Q: The target is a DUF1876 domain-containing protein from Mycobacterium, and the binder is a nanobody. The structures discussed here are computed, and so is every change in binding; none of it is measured.

Target sequence: MTTIPDNIAPVHAPPDAIEVHDWVPRGEGLAVRVFDGTVREAAGFTIQVGGVQHENGTCRRWVGIEAAGRTVGATMEPESIRQLSAALSAAADEIEARR

Starting nanobody sequence: QVQLQESGGGLVQAGGSLRLSCAASGRDSSIRSLGWFRQAPGKEREFVATVRVRGKSTVYADFVKGRFTLSRDNAKNMVYLQMNSLKPEDTAVYYCGASLSFFFSISEELYLYWGQGTQVTVSS

This is the structural model for those sequences.
Amino acid sequence: MTTIPDNIAPVHAPPDAIEVHDWVPRGEGLAVRVFDGTVREAAGFTIQVGGVQHENGTCRRWVGIEAAGRTVGATMEPESIRQLSAALSAAADEIEARR
Amino acid sequence: QVQLQESGGGLVQAGGSLRLSCAASGRDSSIRSLGWFRQAPGKEREFVATVRVRGKSTVYADFVKGRFTLSRDNAKNMVYLQMNSLKPEDTAVYYCGASLSFFFSISEELYLYWGQGTQVTVSS
């Protein structure tokens, strides 16, 4: 009699994950895995969601932007993404006002 | 499994140069980026430079722009950090990290494989 039941529930992949990588131990017994989320294409840019998932199921996500195979800036938190979006919209409005 | 080995650290005078190397072994086609980070005593590890394994895109931290150059040898799975005009504040342990993320990132959290580090000491 040596069997210990495996009663640790599996950590489900993040619902938005397109690809999930192997768990990697991180010192104090907590493991972390990288996941890749959705990809959007717009105006020659590739906009990517991705992040990390911890063993307790919690996630942290960022957005990355690439153009012509080059990363544009750092990975962004939602607030920074919204600031960039607002700035781009304002620039477009300025151009349209000068028709 | 990915194994990373740094080399090339040492003691150098301010204004001098060093070239760090990182060898990746264990051949994992899932590696998307190789990067350099550094950690000074009593400080958090901070981003230095990274390169995408395919496509050759590079990003540098603002504090190293113009002084450090990152390059690759695709055939050997090697990445190099040429460090010029070194300053005492560049003194740190330099780590090579590998990221599996689809997108290109400077966030340390996305680099899950790390080398042992190599000490760089810049004297004034």

The first design makes one substitution, S57→R. Counting straight along the chain, S57 lies in CDR2, the second binding loop. The starting binder has no dependable predicted placement on the target, so no contact can be assigned to S57. Does the variant gain or lose affinity compared with the incumbent, here the starting sequence?

A: It loses affinity, by prediction, and the incumbent stays. R57 trades a small polar side chain for a long, positively charged one, but the variant has no dependable placement either. The contacts therefore don't explain the drop.

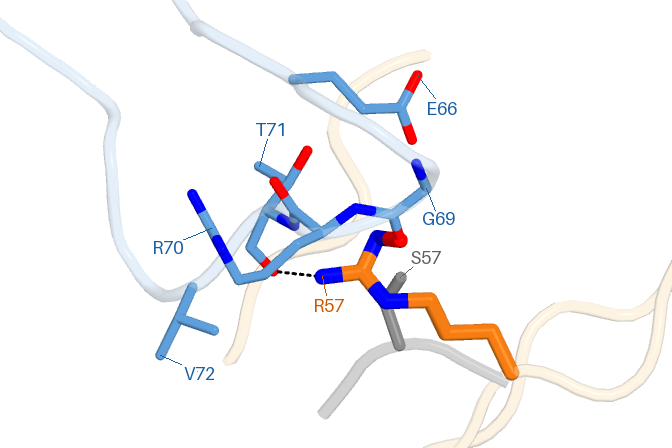
S57→R in close-up, with the old side chain in gray, the new one in orange and target residues E66, R70 and T71 among those in blue. Here and below, any dashes link polar atoms that lie close in one sampled model; the text goes by what most predictions agree on, which may be fewer bonds.

Q: Next is L100→M, in CDR3, the long third loop. L100 has no reliable contact to report. Is the binder improved by this substitution?

A: It appears not; predicted binding is about the same, and the starting sequence remains the incumbent. M100 is still greasy and of similar size, which may be why little changes. With no trustworthy pose, that is only a guess from the chemistry.

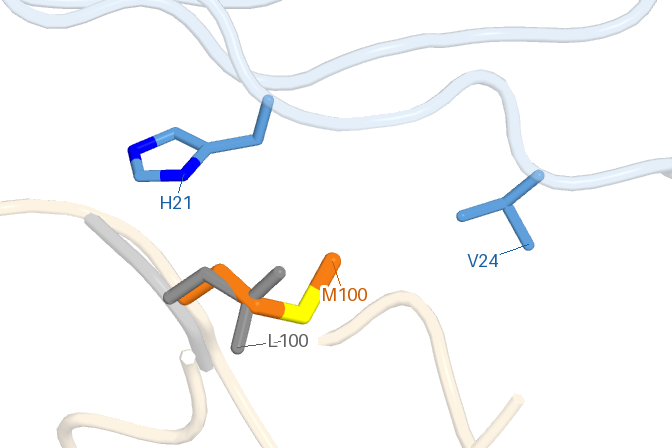
L100→M in close-up, with target residues H21 and V24.

Q: L110→P is also in CDR3, and again the old residue's contacts are unknown. Could it strengthen the binder's hold on the target?

A: No, it is predicted to weaken binding, and the incumbent is kept. P110 has no assignable contacts. Proline stiffens the chain as well as changing the side chain, so the cause can't be narrowed down.

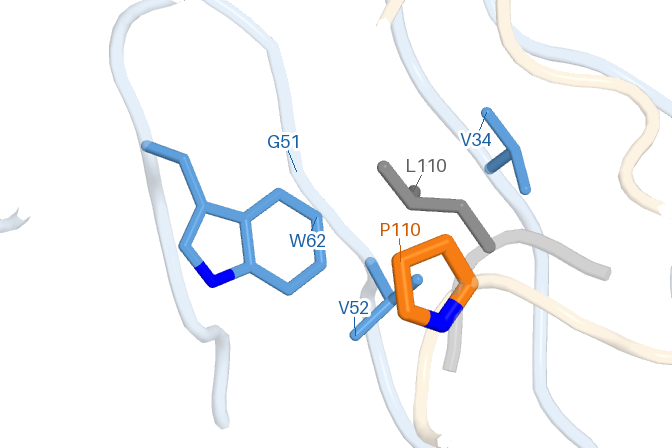
L110→P in close-up, with target residues V34, G51, V52 and W62.

Q: S105→A removes a hydroxyl from CDR3. S105 has no contact that can be relied on. Does affinity rise or fall against the incumbent?

A: Neither; affinity is predicted to hold level, and the incumbent stands. A105 can't be placed dependably, so this result doesn't show whether the hydroxyl matters at a well-defined interface.

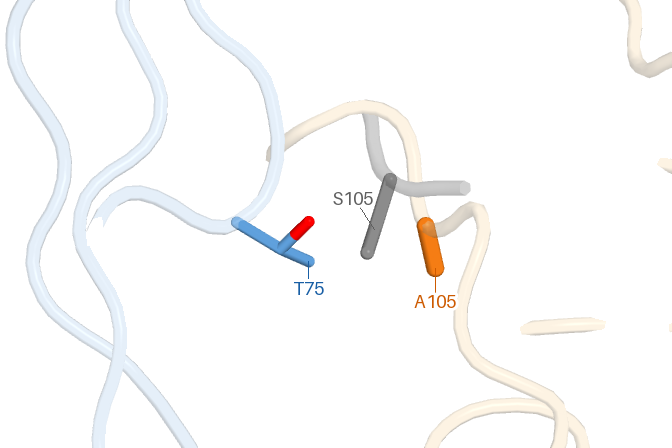
S105→A in close-up, with target residue T75.

Q: Y111→W swaps one aromatic residue for a larger one, late in CDR3. Y111 has no established contact. Is the binder better for it?

A: It appears not; nothing much changes in the prediction, and the incumbent carries on. W111 gains no dependable contact, and both residues are aromatic, so the swap is mild in character.

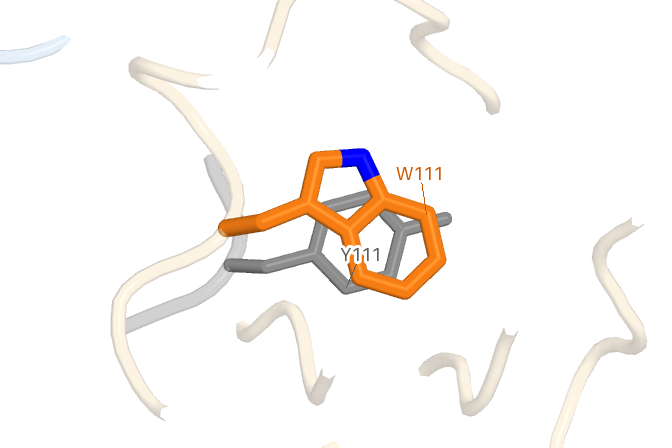
Y111→W in close-up, with no target residue near enough to be drawn.

Q: The next design pairs S57→D in CDR2 with F104→T in CDR3. Neither old residue has a reliable contact. Could the pair boost binding?

A: Yes, it is predicted to boost binding, and by a large margin, so this design becomes the incumbent. It also has a confident predicted pose. D57 packs against the target's R70 and T71 and hydrogen-bonds to T71, both to its side chain and to its backbone. T104 hydrogen-bonds to T71 as well. An acidic group probably suits a site beside positively charged R70, though the target's E66, also negative, is close by. The two substitutions arrive together, so neither can claim the gain.

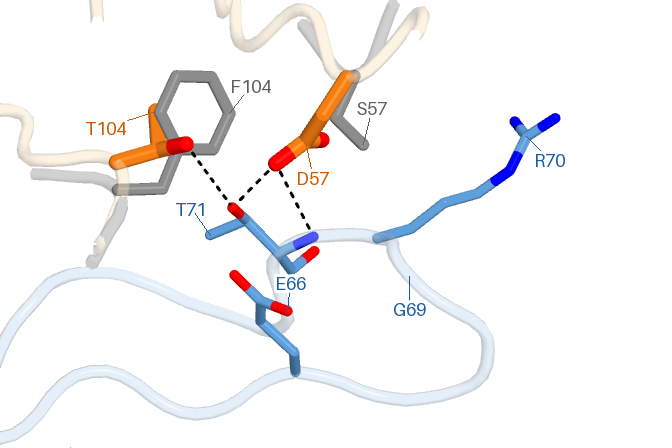
S57→D and F104→T in close-up, with target residues E66, G69, R70 and T71.

Q: Now both positions change again: D57→Q and T104→D. That puts at stake D57's contacts with R70 and T71 and T104's hydrogen bond to T71. Does the variant gain or lose affinity?

A: It loses a great deal of predicted affinity, and the incumbent stays. The dependable pose disappears, so neither new residue has contacts to describe. Q57 is polar but uncharged, while D104 puts a negative charge where a neutral residue sat. Either could be responsible.

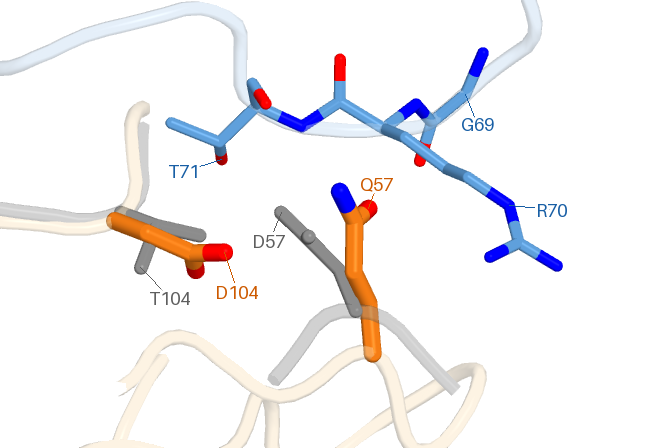
D57→Q and T104→D, laid onto the earlier design's pose, with target residues G69, R70 and T71.

Q: L112→W is near the end of CDR3. In the incumbent, L112 packs against the target's V24, V32, R33 and V34. Does the larger side chain improve the binder?

A: It appears not; binding is predicted to worsen sharply, and the incumbent is retained. No reliable pose survives for W112. Leucine fills a mostly greasy patch here, and tryptophan is probably too bulky for it.

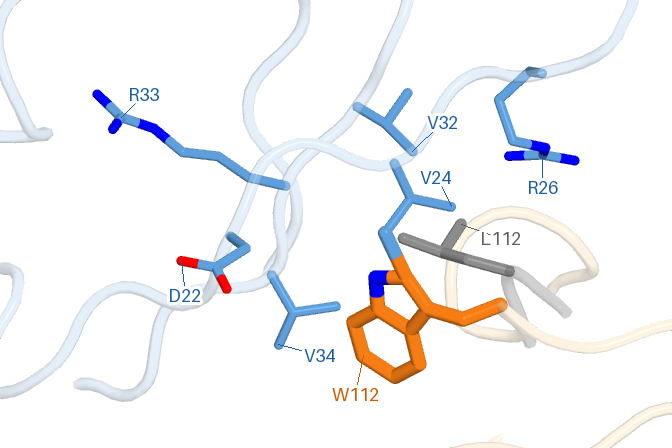
L112→W in close-up, with target residues V24, V32, R33 and V34 among those drawn.

Q: L110→A returns to a CDR3 position that now has known contacts: L110 packs on the target's G51 and W62. Could trimming it help?

A: No, the prediction is a severe loss of binding, so the incumbent is unchanged. A110 has no dependable pose. The small alanine probably gives up much of leucine's greasy contact with W62.

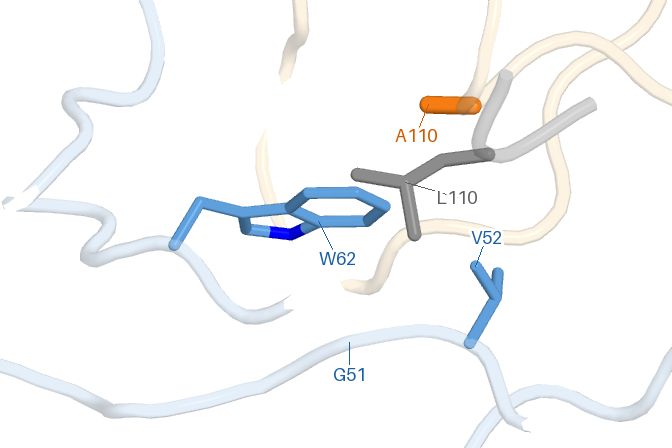
L110→A in close-up, with target residues G51, V52 and W62.

Q: The next design goes larger at two CDR3 positions, with L100→Y and L110→F. L100 packs on the target's H21 and makes a backbone hydrogen bond to it, while L110 packs on G51 and W62. Which way does affinity move?

A: Sharply down, by prediction, and the incumbent holds. The confident pose is gone, leaving no new contacts to compare. Added aromatic bulk may fit poorly at one or both positions, but the pair can't show which.

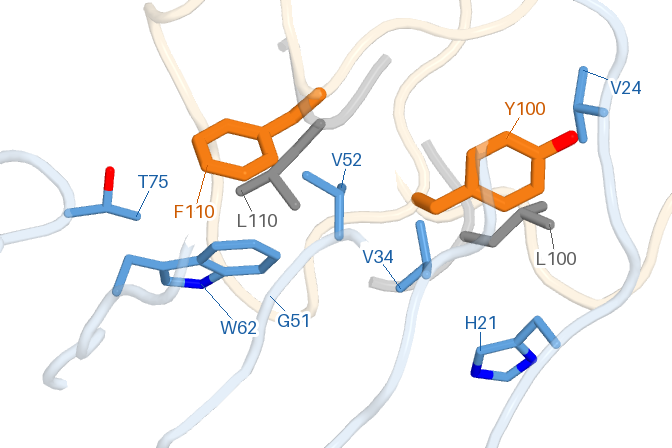
L100→Y and L110→F in close-up, with target residues H21, G51 and W62 among those drawn.

Q: D57→T tests the CDR2 position alone. D57 packs on the target's R70 and T71 and hydrogen-bonds to T71, with E66 nearby. Is the binder improved by threonine?

A: It appears not; predicted binding is far worse, and D57 stays in the incumbent. T57 has no reliable pose. Threonine can still hydrogen-bond but carries no charge, so the acid itself probably matters beside R70. This time no other substitution shares the blame.

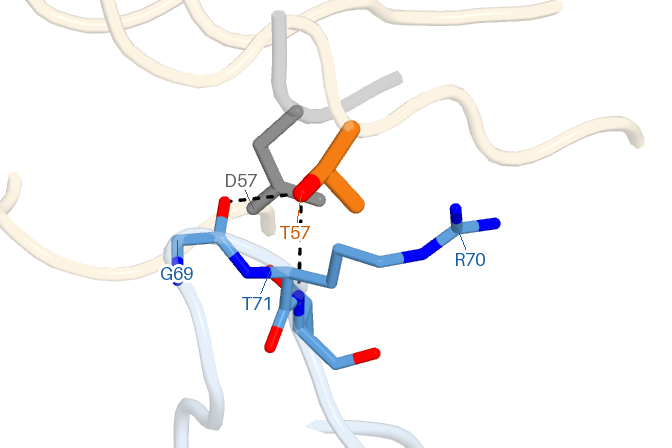
D57→T in close-up, with target residues G69, R70 and T71.

Q: S30→Y in CDR1, the first binding loop, comes with T104→H in CDR3. S30 makes only slight contact with the target's H21, and T104 hydrogen-bonds to T71. Could this pair tighten binding?

A: No, it is predicted to weaken binding greatly, and the incumbent remains. Neither Y30 nor H104 has a dependable placement. Both side chains are much bulkier than the ones they replace, which may be the trouble, but their effects can't be separated.

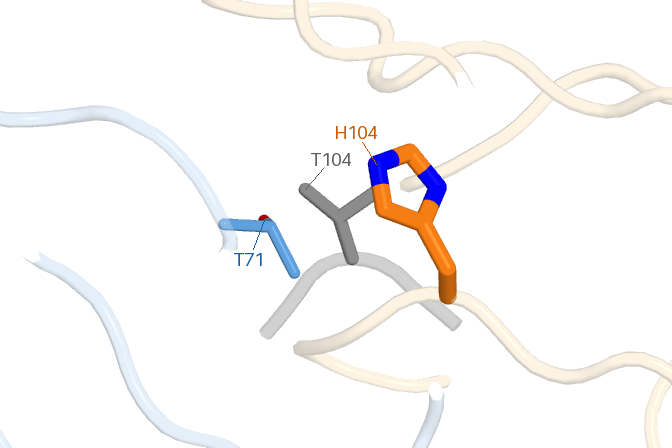
T104→H in close-up, with target residue T71.

Q: F102→K replaces a large greasy CDR3 residue with a charged one. F102 packs on the target's I18, D36, V39, Q48 and V49, and its backbone hydrogen-bonds to D36. Does affinity change?

A: Hardly; it is predicted to be conserved, and the incumbent keeps F102. K102 retains the backbone hydrogen bond and still packs on D36, but loses the other contacts. Lysine's positive charge near negative D36 may offset the lost greasy contact.

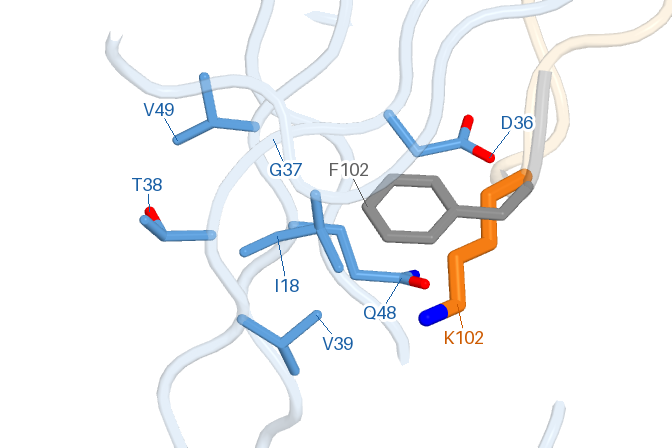
F102→K in close-up, with target residues I18, D36, V39, Q48 and V49 among those drawn.

Q: L112→F tries a smaller aromatic residue than tryptophan in place of the leucine that packs on V24, V32, R33 and V34. Is that an improvement?

A: It appears not; the prediction is far worse, and L112 remains in the incumbent. F112 has no trustworthy pose. Like tryptophan, phenylalanine is bulkier than leucine, so this site probably has little room for an aromatic ring.

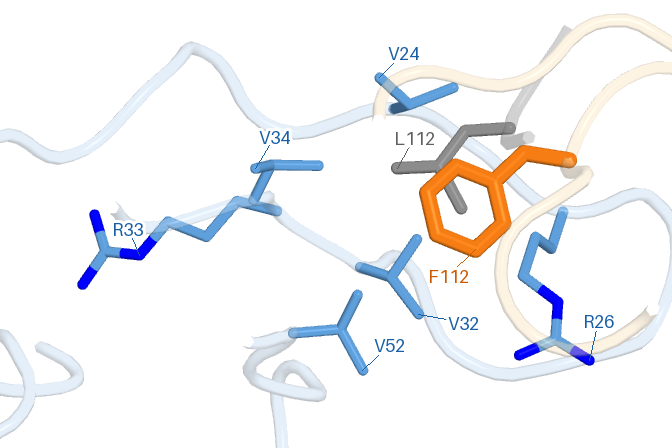
L112→F in close-up, with target residues V24, V32, R33 and V34 among those drawn.

Q: In CDR2, R52 just reaches the target's E66. Could R52→H boost binding?

A: No, weaker binding is predicted, though without the collapse seen elsewhere, and the incumbent stays. H52 keeps no steady contact with the target. Histidine is shorter and usually mostly uncharged near neutral pH, so it is probably a weaker partner for negative E66.

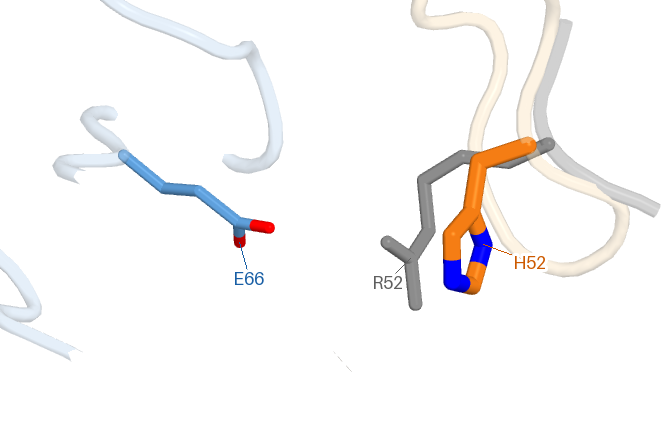
R52→H in close-up, with target residue E66.

Q: S105→I puts a greasy side chain at a CDR3 position where serine hydrogen-bonds to the target's T75. Does the variant gain or lose affinity?

A: It loses much of its predicted affinity, and the incumbent keeps S105. I105 packs on T75 instead of hydrogen-bonding to it. Elsewhere, S107 and E109 pick up contacts, but R32 loses its salt bridges with the target's E19 and D36, and L100 loses its backbone hydrogen bond to H21. Isoleucine can't replace serine's polar link, and those wider losses probably add to the cost.

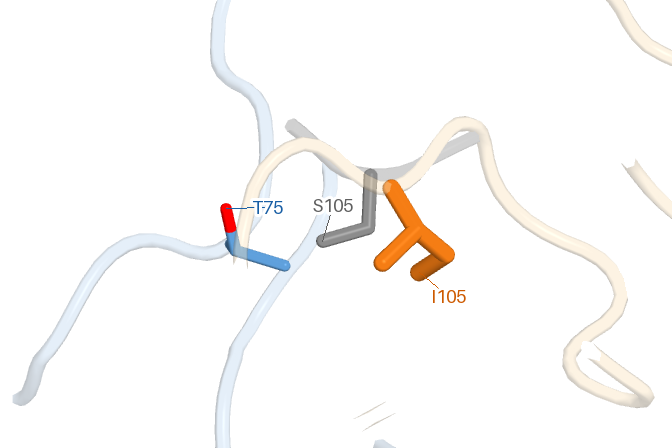
S105→I in close-up, with target residue T75.

Q: R52→K keeps a positive charge opposite E66, which R52 only just touches. Is the binder improved?

A: It appears not; predicted binding stays about level, so the incumbent keeps R52. K52 forms a salt bridge with E66, yet this brings no clear gain. Keeping the charge probably explains why lysine is tolerated better than histidine.

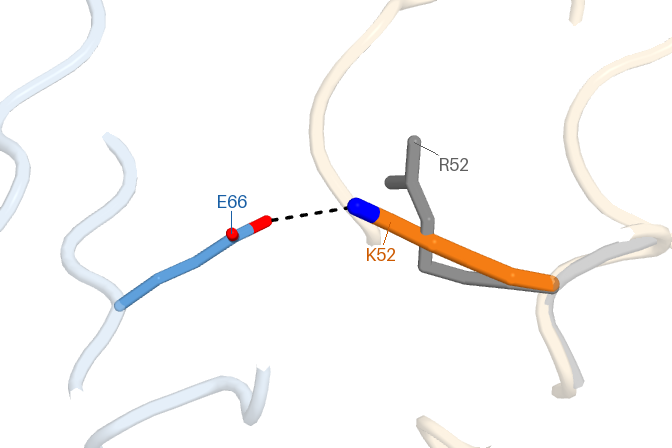
R52→K in close-up, with target residue E66.

Q: S107→E lengthens a CDR3 side chain and makes it negative. S107 has only marginal contact with the target's W62 and T75. Could the substitution strengthen binding?

A: Yes, stronger binding is predicted, by a clear margin, and the E107 design becomes the incumbent. E107 packs properly on W62 and T75. Its longer side chain probably offers more contact than serine could.

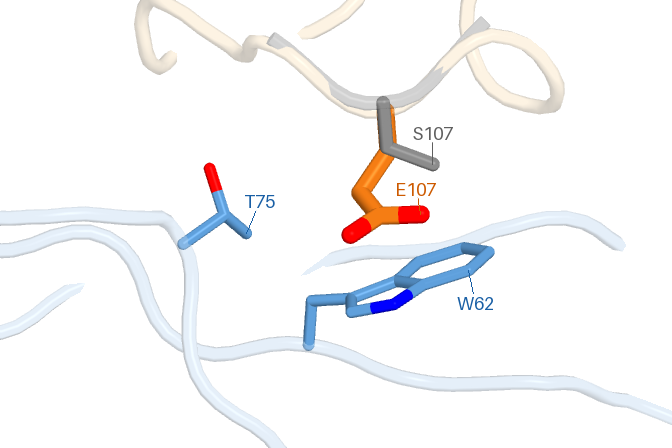
S107→E in close-up, with target residues W62 and T75.

Q: On that new incumbent, I106→T swaps a greasy CDR3 side chain for a smaller polar one. I106 only grazes the target's A74 and T75. Does affinity rise or fall?

A: It rises clearly in the prediction, and this design takes over as the incumbent. The side chain of T106 hydrogen-bonds to T75's backbone, and T106's own backbone hydrogen-bonds to T75 too. A polar side chain probably suits this spot better than isoleucine, whose side chain can't form such a bond.

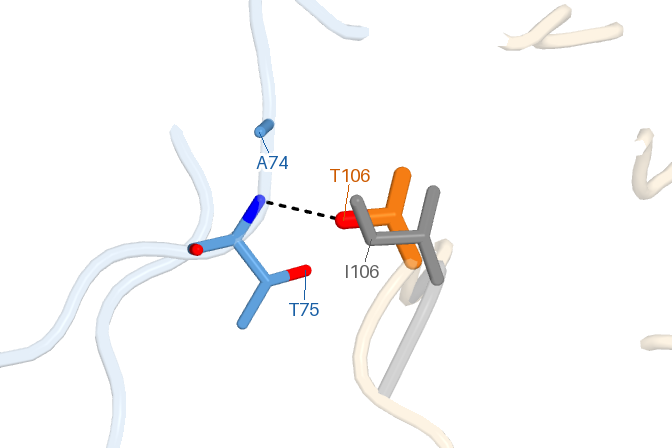
I106→T in close-up, with target residues A74 and T75.

Q: Which design is the best overall?

A: The one just described. It carries S57→D, F104→T, S107→E and I106→T, and is predicted to bind far better than the starting sequence.

Final nanobody sequence: QVQLQESGGGLVQAGGSLRLSCAASGRDSSIRSLGWFRQAPGKEREFVATVRVRGKDTVYADFVKGRFTLSRDNAKNMVYLQMNSLKPEDTAVYYCGASLSFFTSTEEELYLYWGQGTQVTVSS

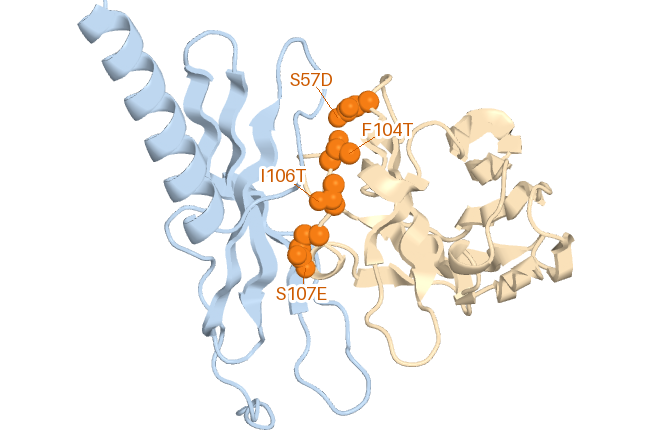
The whole final complex, with the target in pale blue, the binder in pale orange and the side chains that differ from the start as orange spheres.

Q: So what does this target want from a binder?

A: The predictions favor an acid at position 57, beside the target's R70 and T71; threonine alone undoes the pose, and arginine does no good in the starting sequence. They favor leucine at 112, against V24, V32 and V34, where both aromatic replacements fail. Leucine is also the best choice tried at 110, against G51 and W62: alanine and proline each fail alone, while phenylalanine fails only in company with L100→Y.

Around T75, small polar residues suit 105 and 106, and a longer side chain helps at 107, even with the target's negative E77 nearby. Position 52 favors a positive charge facing E66. Position 102 is forgiving, accepting phenylalanine or lysine. At 104, threonine arrives with D57, and its replacements are tried only in pairs, so its own value is unsettled.

R32's salt bridges with E19 and D36, E109's with R60, and F103's broad packing around W62 also support the final predicted interface, though no substitution tests them directly. The main things to avoid are losing the acid at 57, forcing aromatic bulk into 112, and trading the serine at 105 for a bulky greasy residue.